What strengthens a binder for DUF7718 domain-containing protein?

The target is DUF7718 domain-containing protein, from an unclassified member of the Spirochaetota.

Target sequence: MSKRKGLIVPERDFIIFINEMTRLFVYFNYNKTELLNFVVKLEIYFMNKWTEIERYDCYHSVVHKDILNKKGEKIRTVSYPLVDQKSGVNFAINDFRENHEIYIWRFLNEKQ

Starting binder sequence: MTEEEKLLLKTVLEVADFVAELFKDEKATLESVALHEENGKPYATAAIRVETEKGDLLVKMTVRLKDEGEN

Predicted starting complex, target first:
Amino acid sequence: MSKRKGLIVPERDFIIFINEMTRLFVYFNYNKTELLNFVVKLEIYFMNKWTEIERYDCYHSVVHKDILNKKGEKIRTVSYPLVDQKSGVNFAINDFRENHEIYIWRFLNEKQ
Amino acid sequence: MTEEEKLLLKTVLEVADFVAELFKDEKATLESVALHEENGKPYATAAIRVETEKGDLLVKMTVRLKDEGEN
Repeated sequence: MSKRKGLIVPERDFIIFINEMTRLFVYFNYNKTELLNFVVKLEIYFMNKWTEIERYDCYHSVVHKDILNKKGEKIRTVSYPLVDQKSGVNFAINDFRENHEIYIWRFLNEKQ
Repeated sequence: MTEEEKLLLKTVLEVADFVAELFKDEKATLESVALHEENGKPYATAAIRVETEKGDLLVKMTVRLKDEGEN
């Protein structure tokens, strides 16, 4: 019966526009009242489209960041096993707010 | 207002509170809250402007409903 109740589950995201060409996309969900999953993406406006260049998530219950190339391929992963999963969204947002210029430079200049 | 619209407004304001807590050391101002409809389904948005030393951040929030029984 609980599956049939038509339970309405909100999905939540927000976008932080750092400037006209740089934004953070944040998605998170609750499962039974706890934050269980999140994604934080650093995106830039590149070649006429918003392009993901780095992404945090908590896959396997460890906060980690994927670093992407211009083809959208993951070229490196950084793990943060000491970052508490509940604090992971704030950790990721603060990293991108502080360091986005460095990450953008890396993306634009890789293999150059 | 429908029960779905009430839930959407409640939820987007909760997201706004979450965003405000993320920026608790900075001046955050709620600039808008709105209900919308797309393909017959309602959703809610909100916007917060955060004043920082390096300029303003604009935060746009979206809440949509997913029916597990309909999914």

Every structure and every binding outcome here is computed, not measured, and any of them could be wrong. "The template" means the best design so far, which at the outset is the starting binder.

Would the mutant with lysine in place of Ser32 and serine in place of Thr62 bind the target more weakly than the template, or more strongly? Probably neither; the two are predicted to be roughly equal, and the template stays. Ser32, on the binder's first strand, has no steady contact with the target, and neither does the lysine. Thr62 is on the binder's third strand, where its backbone hydrogen-bonds to the backbone of the target's Asp13. Serine keeps that bond. Both residues are small and carry a hydroxyl, which may be why the swap is tolerated.

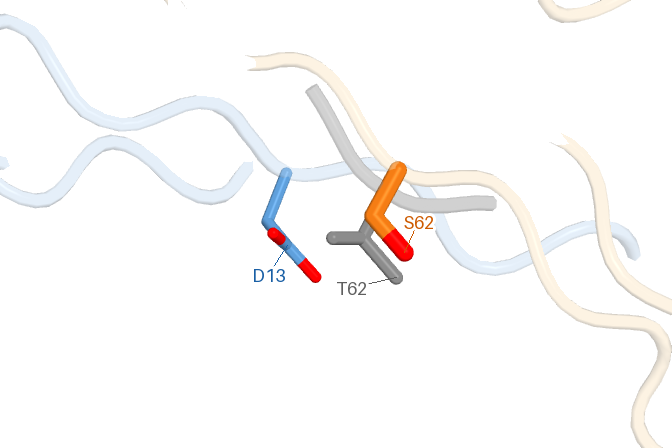
Serine (orange) in place of the binder's Thr62 (gray), beside the target's Asp13 (blue). Only one of the repeated predictions is pictured each time, with dashes for its possible hydrogen bonds; the description keeps to bonds found in a majority of the models.

Does lysine in place of Glu31 bring about stronger binding than the template's? No; predicted binding about matches it, and the template stays. Glu31 is on the binder's first strand and has no steady contact with the target before or after the change. Elsewhere, the model loses the packing of the binder's Thr11 on the target's Pro10 and the salt bridge from the binder's Lys66 to the target's Glu11. Even so, the prediction barely moves. Reversing a charge this far from the target probably matters little.

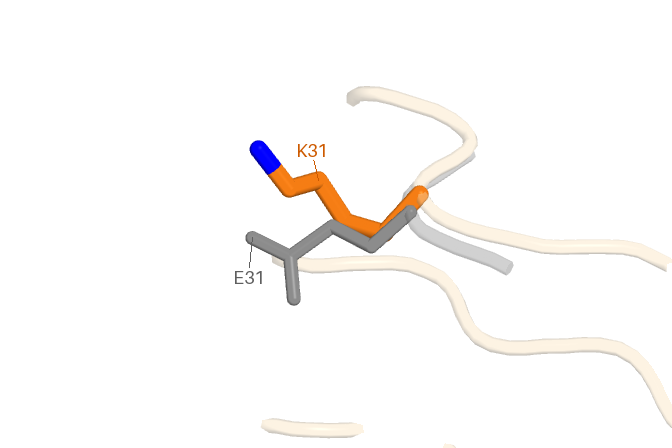
Lysine in place of the binder's Glu31, with no target residue close enough to be drawn.

Is the mutant with aspartate in place of Phe18 worth pursuing for binding? No, it is predicted to bind worse, and the template is kept. Phe18 sits on the binder's helix and packs on the target's Phe14, Phe28 and Val89. Aspartate has no steady contact with the target. A new salt bridge between the binder's Glu14 and the target's Arg12 does not make up for it. The likely reason is that a small, charged side chain cannot replace a large aromatic one among greasy neighbors.

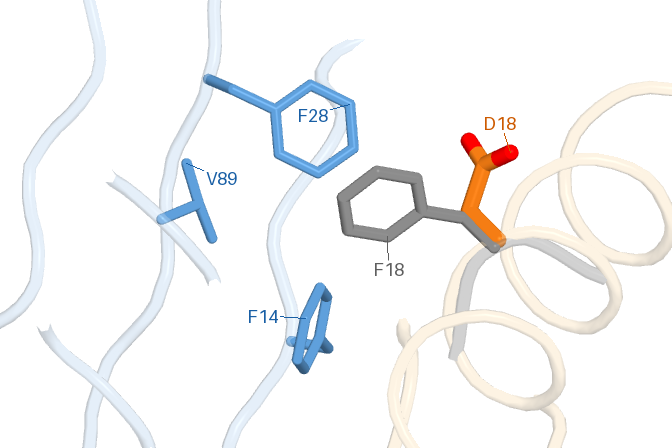
Aspartate in place of the binder's Phe18, near the target's Phe14, Phe28 and Val89.

Would glutamate in place of Lys66 make the binder hold the target more weakly than the template does, or more strongly? More weakly, by prediction, so the template stands. Lys66 is on the binder's third strand. Its backbone hydrogen-bonds to the backbone of the target's Val9, while its side chain packs on the target's Glu11 and forms a salt bridge with it. Glutamate keeps the backbone bond and packs on Val9, but the salt bridge is gone. Two negative charges near each other probably repel where opposite charges had attracted.

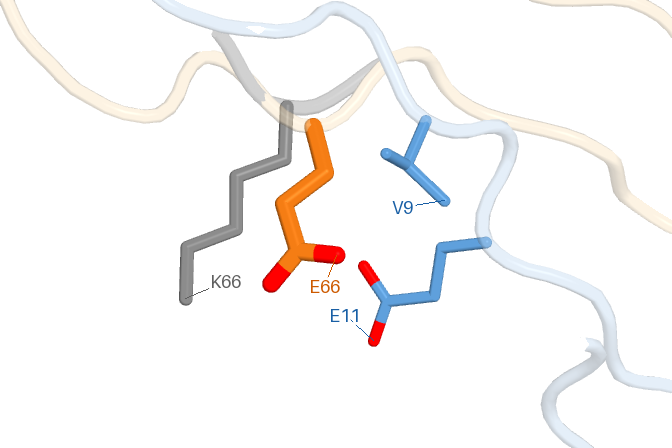
Glutamate in place of the binder's Lys66, with the target's Val9 and Glu11.

Does methionine in place of Leu65 bring stronger binding than the template's? No, predicted binding weakens, and the template remains. Leu65, on the binder's third strand, packs on the target's Ile8 and Pro10, and methionine packs on the same two residues. The visible losses are elsewhere: the binder's Val15 no longer packs on the target's Phe28, and the backbone bond between the binder's Glu68 and the target's Leu7 disappears. The contacts at position 65 itself do not explain the result. Perhaps methionine's more flexible chain fits less neatly.

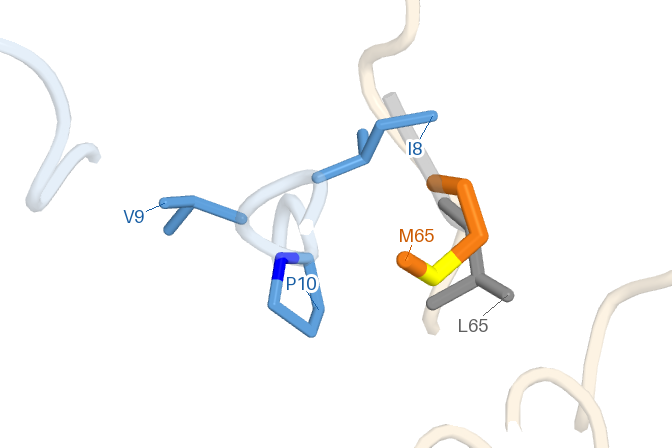
Methionine in place of the binder's Leu65, with the target's Ile8, Val9 and Pro10.

Is the mutant with tyrosine in place of Thr52 worth pursuing? No, it is predicted to bind far worse, and the template is kept. Thr52 lies in a binder loop and only grazes the target's Arg97. Tyrosine gains contacts: it packs on Arg97 and hydrogen-bonds to the target's Glu98. Meanwhile the binder loses the packing of Phe23 on the target's Ile16 and of Leu65 on the target's Pro10, along with the backbone bond from Glu68 to the target's Leu7. The bulky ring may gain its own contacts at the expense of better ones.

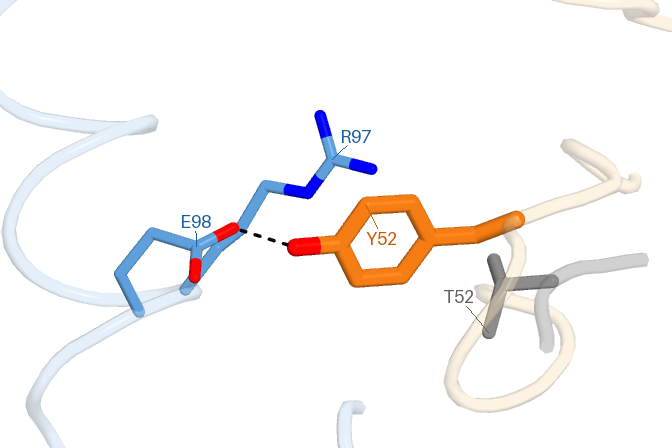
Tyrosine in place of the binder's Thr52, with the target's Arg97 and Glu98.

Would the mutant with tyrosine in place of Glu26 bind more weakly than the template, or more strongly? Far more weakly, according to the prediction, so the template stays. Glu26 is in the loop after the binder's helix and forms a salt bridge with the target's Arg97. Tyrosine only brushes that arginine. The binder's Leu65 also stops packing on the target's Pro10. A neutral ring cannot replace the negative charge that pairs with Arg97, which probably accounts for much of the loss.

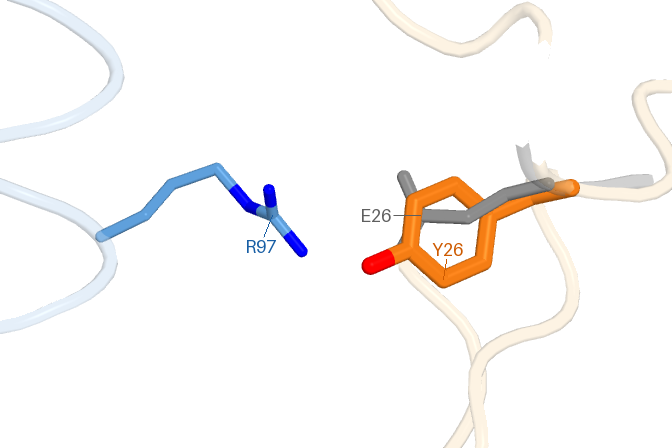
Tyrosine in place of the binder's Glu26, with the target's Arg97.

Does asparagine in place of Phe18 bring stronger binding than the template's? No, binding is predicted to weaken, and the template is unchanged. On the binder's helix, Phe18 packs on the target's Phe14, Phe28 and Val89, but asparagine merely touches the target's Arg12. Nearby helix residues lose contacts too: Thr11 with the target's Arg12, Val15 with its Phe28 and Leu22 with its Asn90. Asparagine carries no charge, yet it fares worse than phenylalanine, as aspartate does, so being small and polar seems to be enough to do harm here.

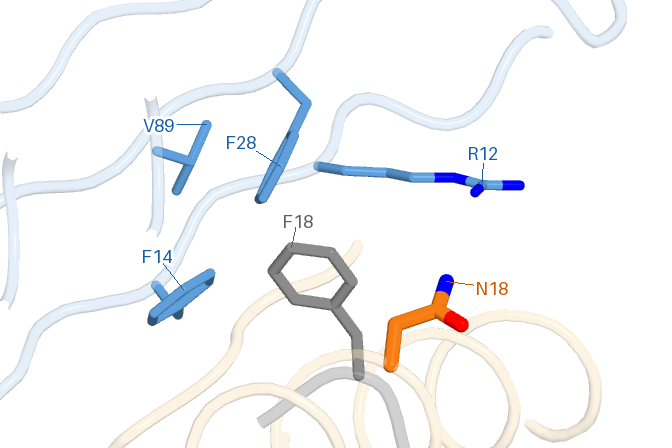
Asparagine in place of the binder's Phe18, with the target's Arg12, Phe14, Phe28 and Val89.

Is the mutant with lysine in place of both Leu22 and Glu68 worth pursuing for binding? No, it is predicted to bind far worse, and the template is kept. Leu22, on the binder's helix, packs on the target's Phe14 and Asn90. Its lysine packs on Asn90 and Ile93 and hydrogen-bonds to Asn94, but leaves Phe14. Glu68, in the loop after the third strand, has a backbone bond to the target's Leu7 and packs on Leu7 and Val9, and its lysine keeps all of this. The lost contact with Phe14 hints at position 22, but the two changes were made together, so the blame cannot be divided.

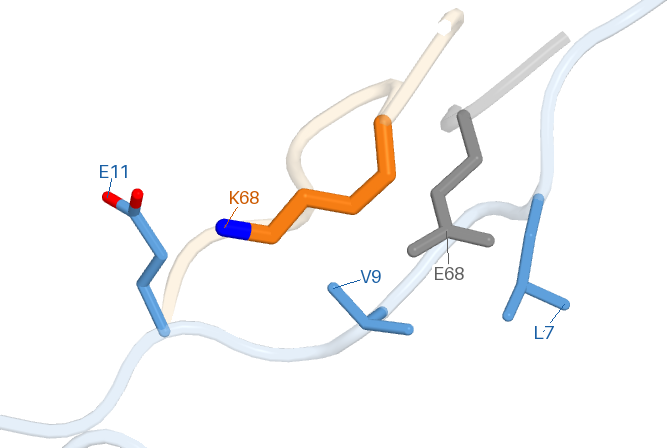
Lysine in place of the binder's Glu68, with the target's Leu7, Val9 and Glu11.

Would proline in place of Met61 make binding weaker than the template's, or stronger? Stronger, by prediction, and this mutant becomes the new template. Met61 is on the binder's third strand and packs on the target's Phe14. Proline packs on the same phenylalanine, so the listed contacts do not explain the gain. One possible reason is that proline's rigid ring holds this stretch of the binder in a shape that suits binding.

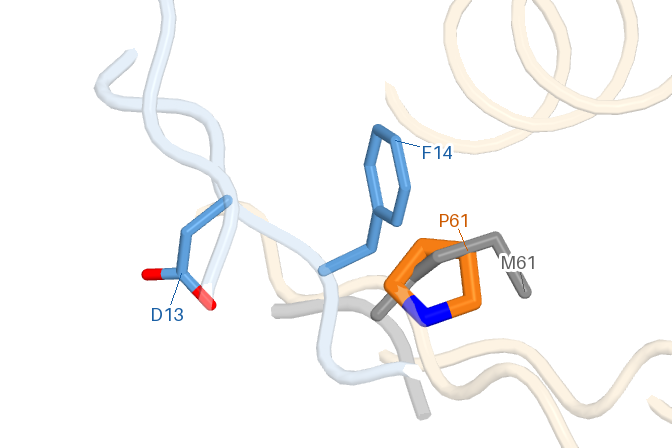
Proline in place of the binder's Met61, with the target's Asp13 and Phe14.

Does tryptophan in place of Leu57, added to the template with Pro61, bring stronger binding? No, predicted binding weakens, and the template stays. Leu57, on the binder's third strand, packs on the target's Ile16 and Arg97. Tryptophan keeps both and adds Ile18. Around it, the binder's Leu22 trades the target's Val89 for Ile93, and the binder's Leu58 stops packing on the target's Phe17. The larger ring system probably disturbs its neighbors more than its extra contact helps.

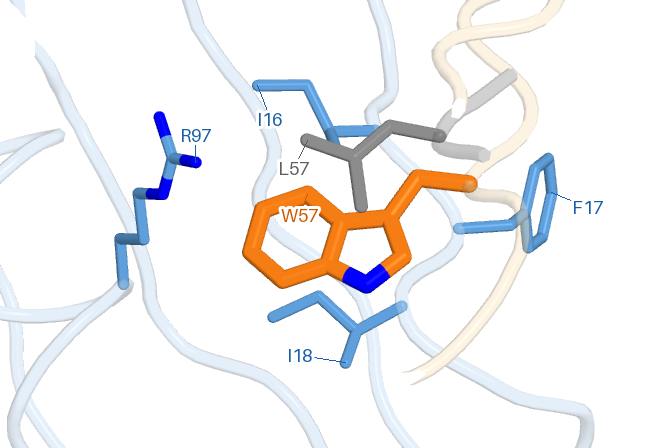
Tryptophan in place of the binder's Leu57, with the target's Ile16, Phe17, Ile18 and Arg97.

Is the mutant with tryptophan in place of Val59 worth pursuing? No, it is predicted to bind far worse, and the template is kept. Val59, on the binder's third strand, packs on the target's Phe14 and Ile16. With tryptophan the modelling gives no binding arrangement that can be trusted, so no new contacts can be described. Tryptophan is much larger than valine, and there may simply be no room for it.

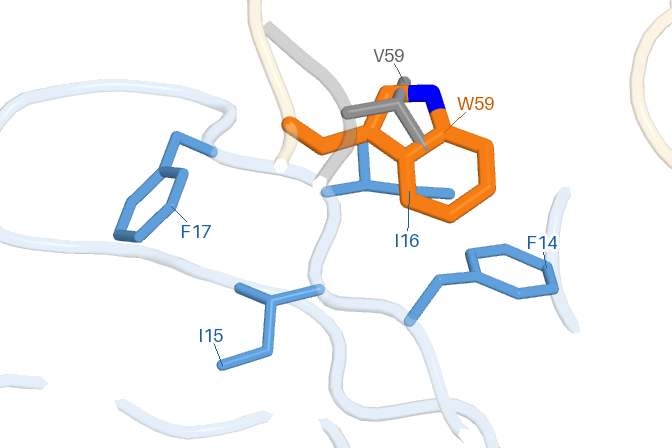
Tryptophan in place of the binder's Val59, laid onto the earlier design's pose, with the target's Phe14, Ile15, Ile16 and Phe17.

Would methionine in place of Lys66 leave the binder weaker than the template, or stronger? Weaker, most likely, so the template stays. On the binder's third strand, methionine keeps the backbone bond to the target's Val9 and still packs on the target's Glu11. What it lacks is the salt bridge that Lys66 makes with Glu11. Methionine has no charge, and glutamate, with the wrong charge, also fares worse here, so the positive charge itself probably matters.

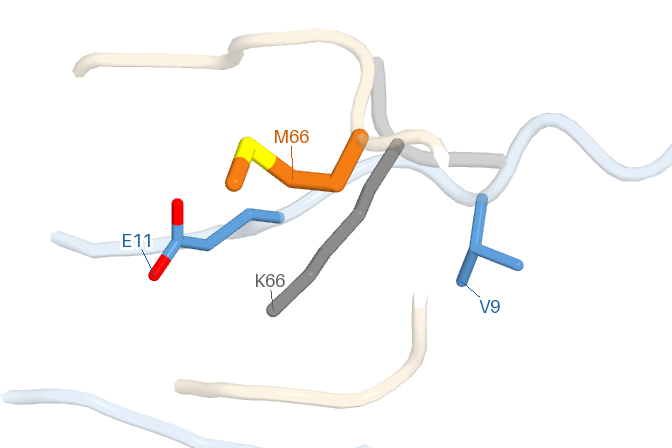
Methionine in place of the binder's Lys66, with the target's Val9 and Glu11.

Does tryptophan in place of Leu22 bring about stronger binding than the template's? No, binding is predicted to be far weaker, and the template remains. Leu22 is on the binder's helix and packs on the target's Phe14, Val89 and Asn90. The modelling offers no trustworthy arrangement for the tryptophan mutant, so its contacts are unknown. Tryptophan is greasy like leucine but far bulkier, so size is the likelier problem.

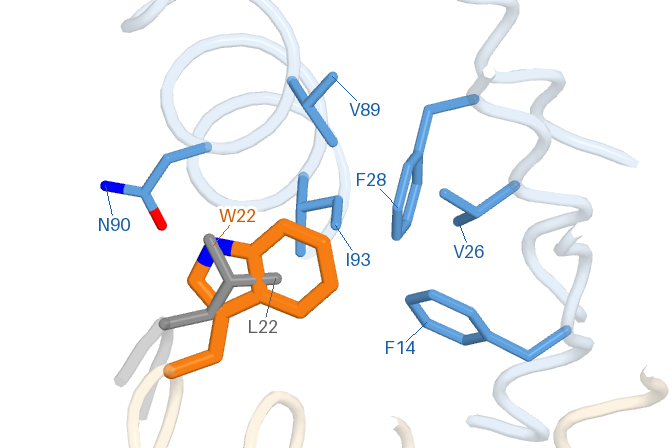
Tryptophan in place of the binder's Leu22, with the target's Phe14, Val26, Phe28, Val89, Asn90 and Ile93.

Is the mutant with leucine in place of Phe23 worth pursuing for binding? No, it is predicted to bind far worse, and the template is kept. Phe23, near the end of the binder's helix, packs on the target's Ile16 and Arg97. Leucine only skims Arg97 and loses Ile16, and the binder's Leu7 also stops packing on the target's Pro10. Leucine is greasy too, but it is smaller and has no aromatic ring, so it probably leaves part of the surface uncovered.

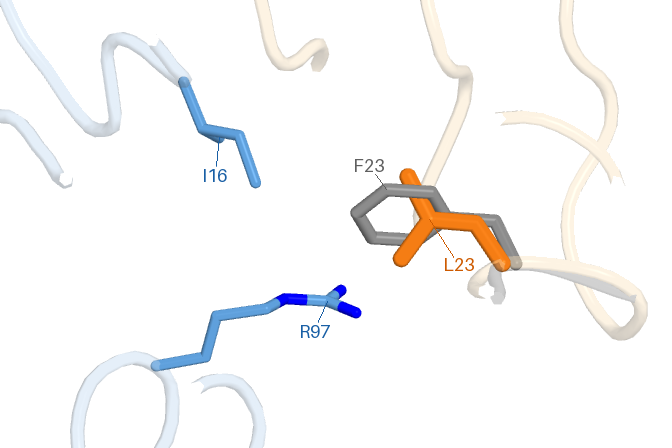
Leucine in place of the binder's Phe23, with the target's Ile16 and Arg97.

Would the mutant with proline in place of Ala28 bind more weakly than the template, or more strongly? More strongly, by prediction, and it becomes the new template, carrying both Pro28 and Pro61. Ala28 is on the binder's first strand and has no steady contact with the target, and nor does the proline. The model even loses packing elsewhere, from the binder's Leu22 to the target's Val89 and from the binder's Leu57 to the target's Ile16 and Arg97. The contacts therefore don't explain the gain, though proline may make the binder itself more rigid.

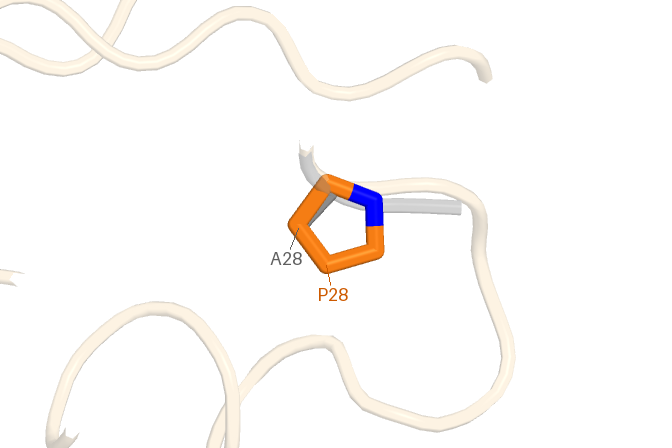
Proline in place of the binder's Ala28, with no target residue close enough to be drawn.

Does lysine in place of Glu38, together with tyrosine in place of Asp67, bring stronger binding than the template's? Yes, stronger binding is predicted, and both changes are carried into the new template. Position 38, on the binder's first strand, has no steady contact with the target before or after. Asp67, on the third strand, only grazes the target's Arg4, Gly6, Leu7 and Ile8, whereas tyrosine packs on Ile8. An aromatic ring suits a greasy isoleucine better than a charged aspartate does, which may help, but neither change was tested alone.

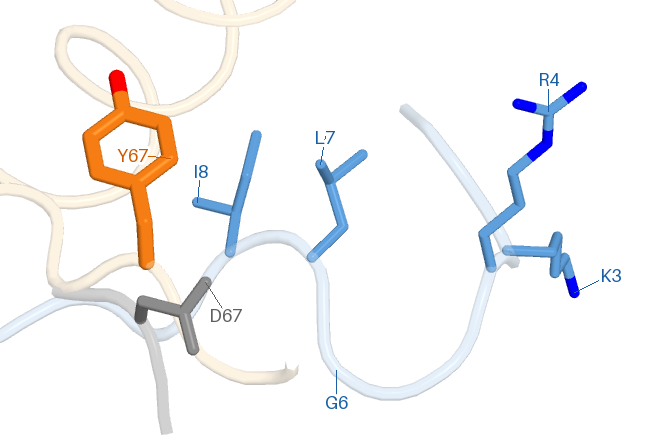
Tyrosine in place of the binder's Asp67, with the target's Lys3, Arg4, Gly6, Leu7 and Ile8.

Is the mutant with methionine in place of Leu57 worth pursuing? Not for binding; it is predicted to be about the same, so the template stays. In this template, Leu57 on the third strand only lightly touches the target's Ile16, Phe17, Ile18 and Arg97. Methionine packs on Ile16, while the binder's Leu7 loses its packing on the target's Pro10. Both side chains are greasy and similar in size, which fits a result this even.

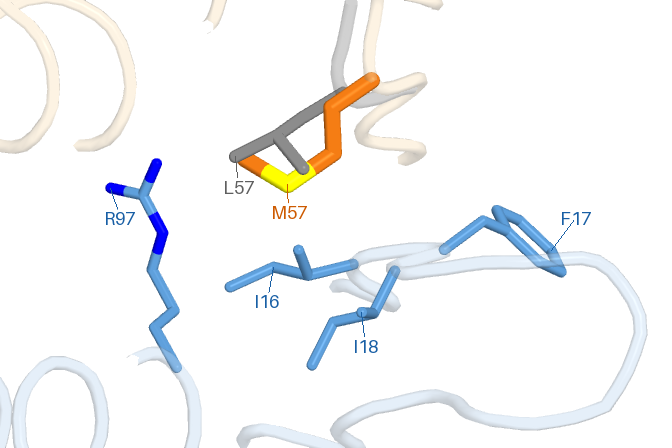
Methionine in place of the binder's Leu57, with the target's Ile16, Phe17, Ile18 and Arg97.

Which design is the best overall? It is the last template, with Pro28, Lys38, Pro61 and Tyr67, and it is predicted to bind far better than the starting binder.

Final binder sequence: MTEEEKLLLKTVLEVADFVAELFKDEKPTLESVALHEKNGKPYATAAIRVETEKGDLLVKPTVRLKYEGEN

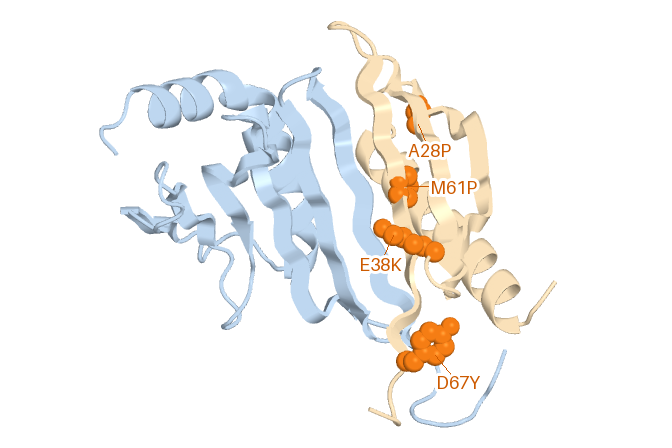
The whole final complex, with the target in pale blue, the binder in pale orange and the side chains that differ from the start as orange spheres.

So what does this target want from a binder? The predictions favor a greasy helix face and a third strand that pairs, backbone to backbone, with the target's strand from Val9 to Phe17. On the helix, position 18 needs a large greasy side chain such as phenylalanine, not a small polar one. Position 23 favors phenylalanine over leucine. Position 22 favors leucine: tryptophan is predicted to be much worse, and lysine probably is too, though it was tried only alongside another change.

On the third strand, position 59 favors a compact valine over tryptophan, and position 65 prefers leucine to methionine. Position 57 accepts leucine or methionine but not tryptophan. Proline is favored at 61, as it is at 28, away from the interface, for reasons the contacts do not show. Tyrosine at 67 looks promising, though it arrived together with Lys38.

Charge matters at two places: a positive lysine at 66 facing the target's Glu11, and a negative glutamate at 26 facing its Arg97. What the predictions advise against is losing either charge, putting small polar groups in the greasy patch, or forcing in bulky rings, even one that gains contacts of its own, as tyrosine does at 52.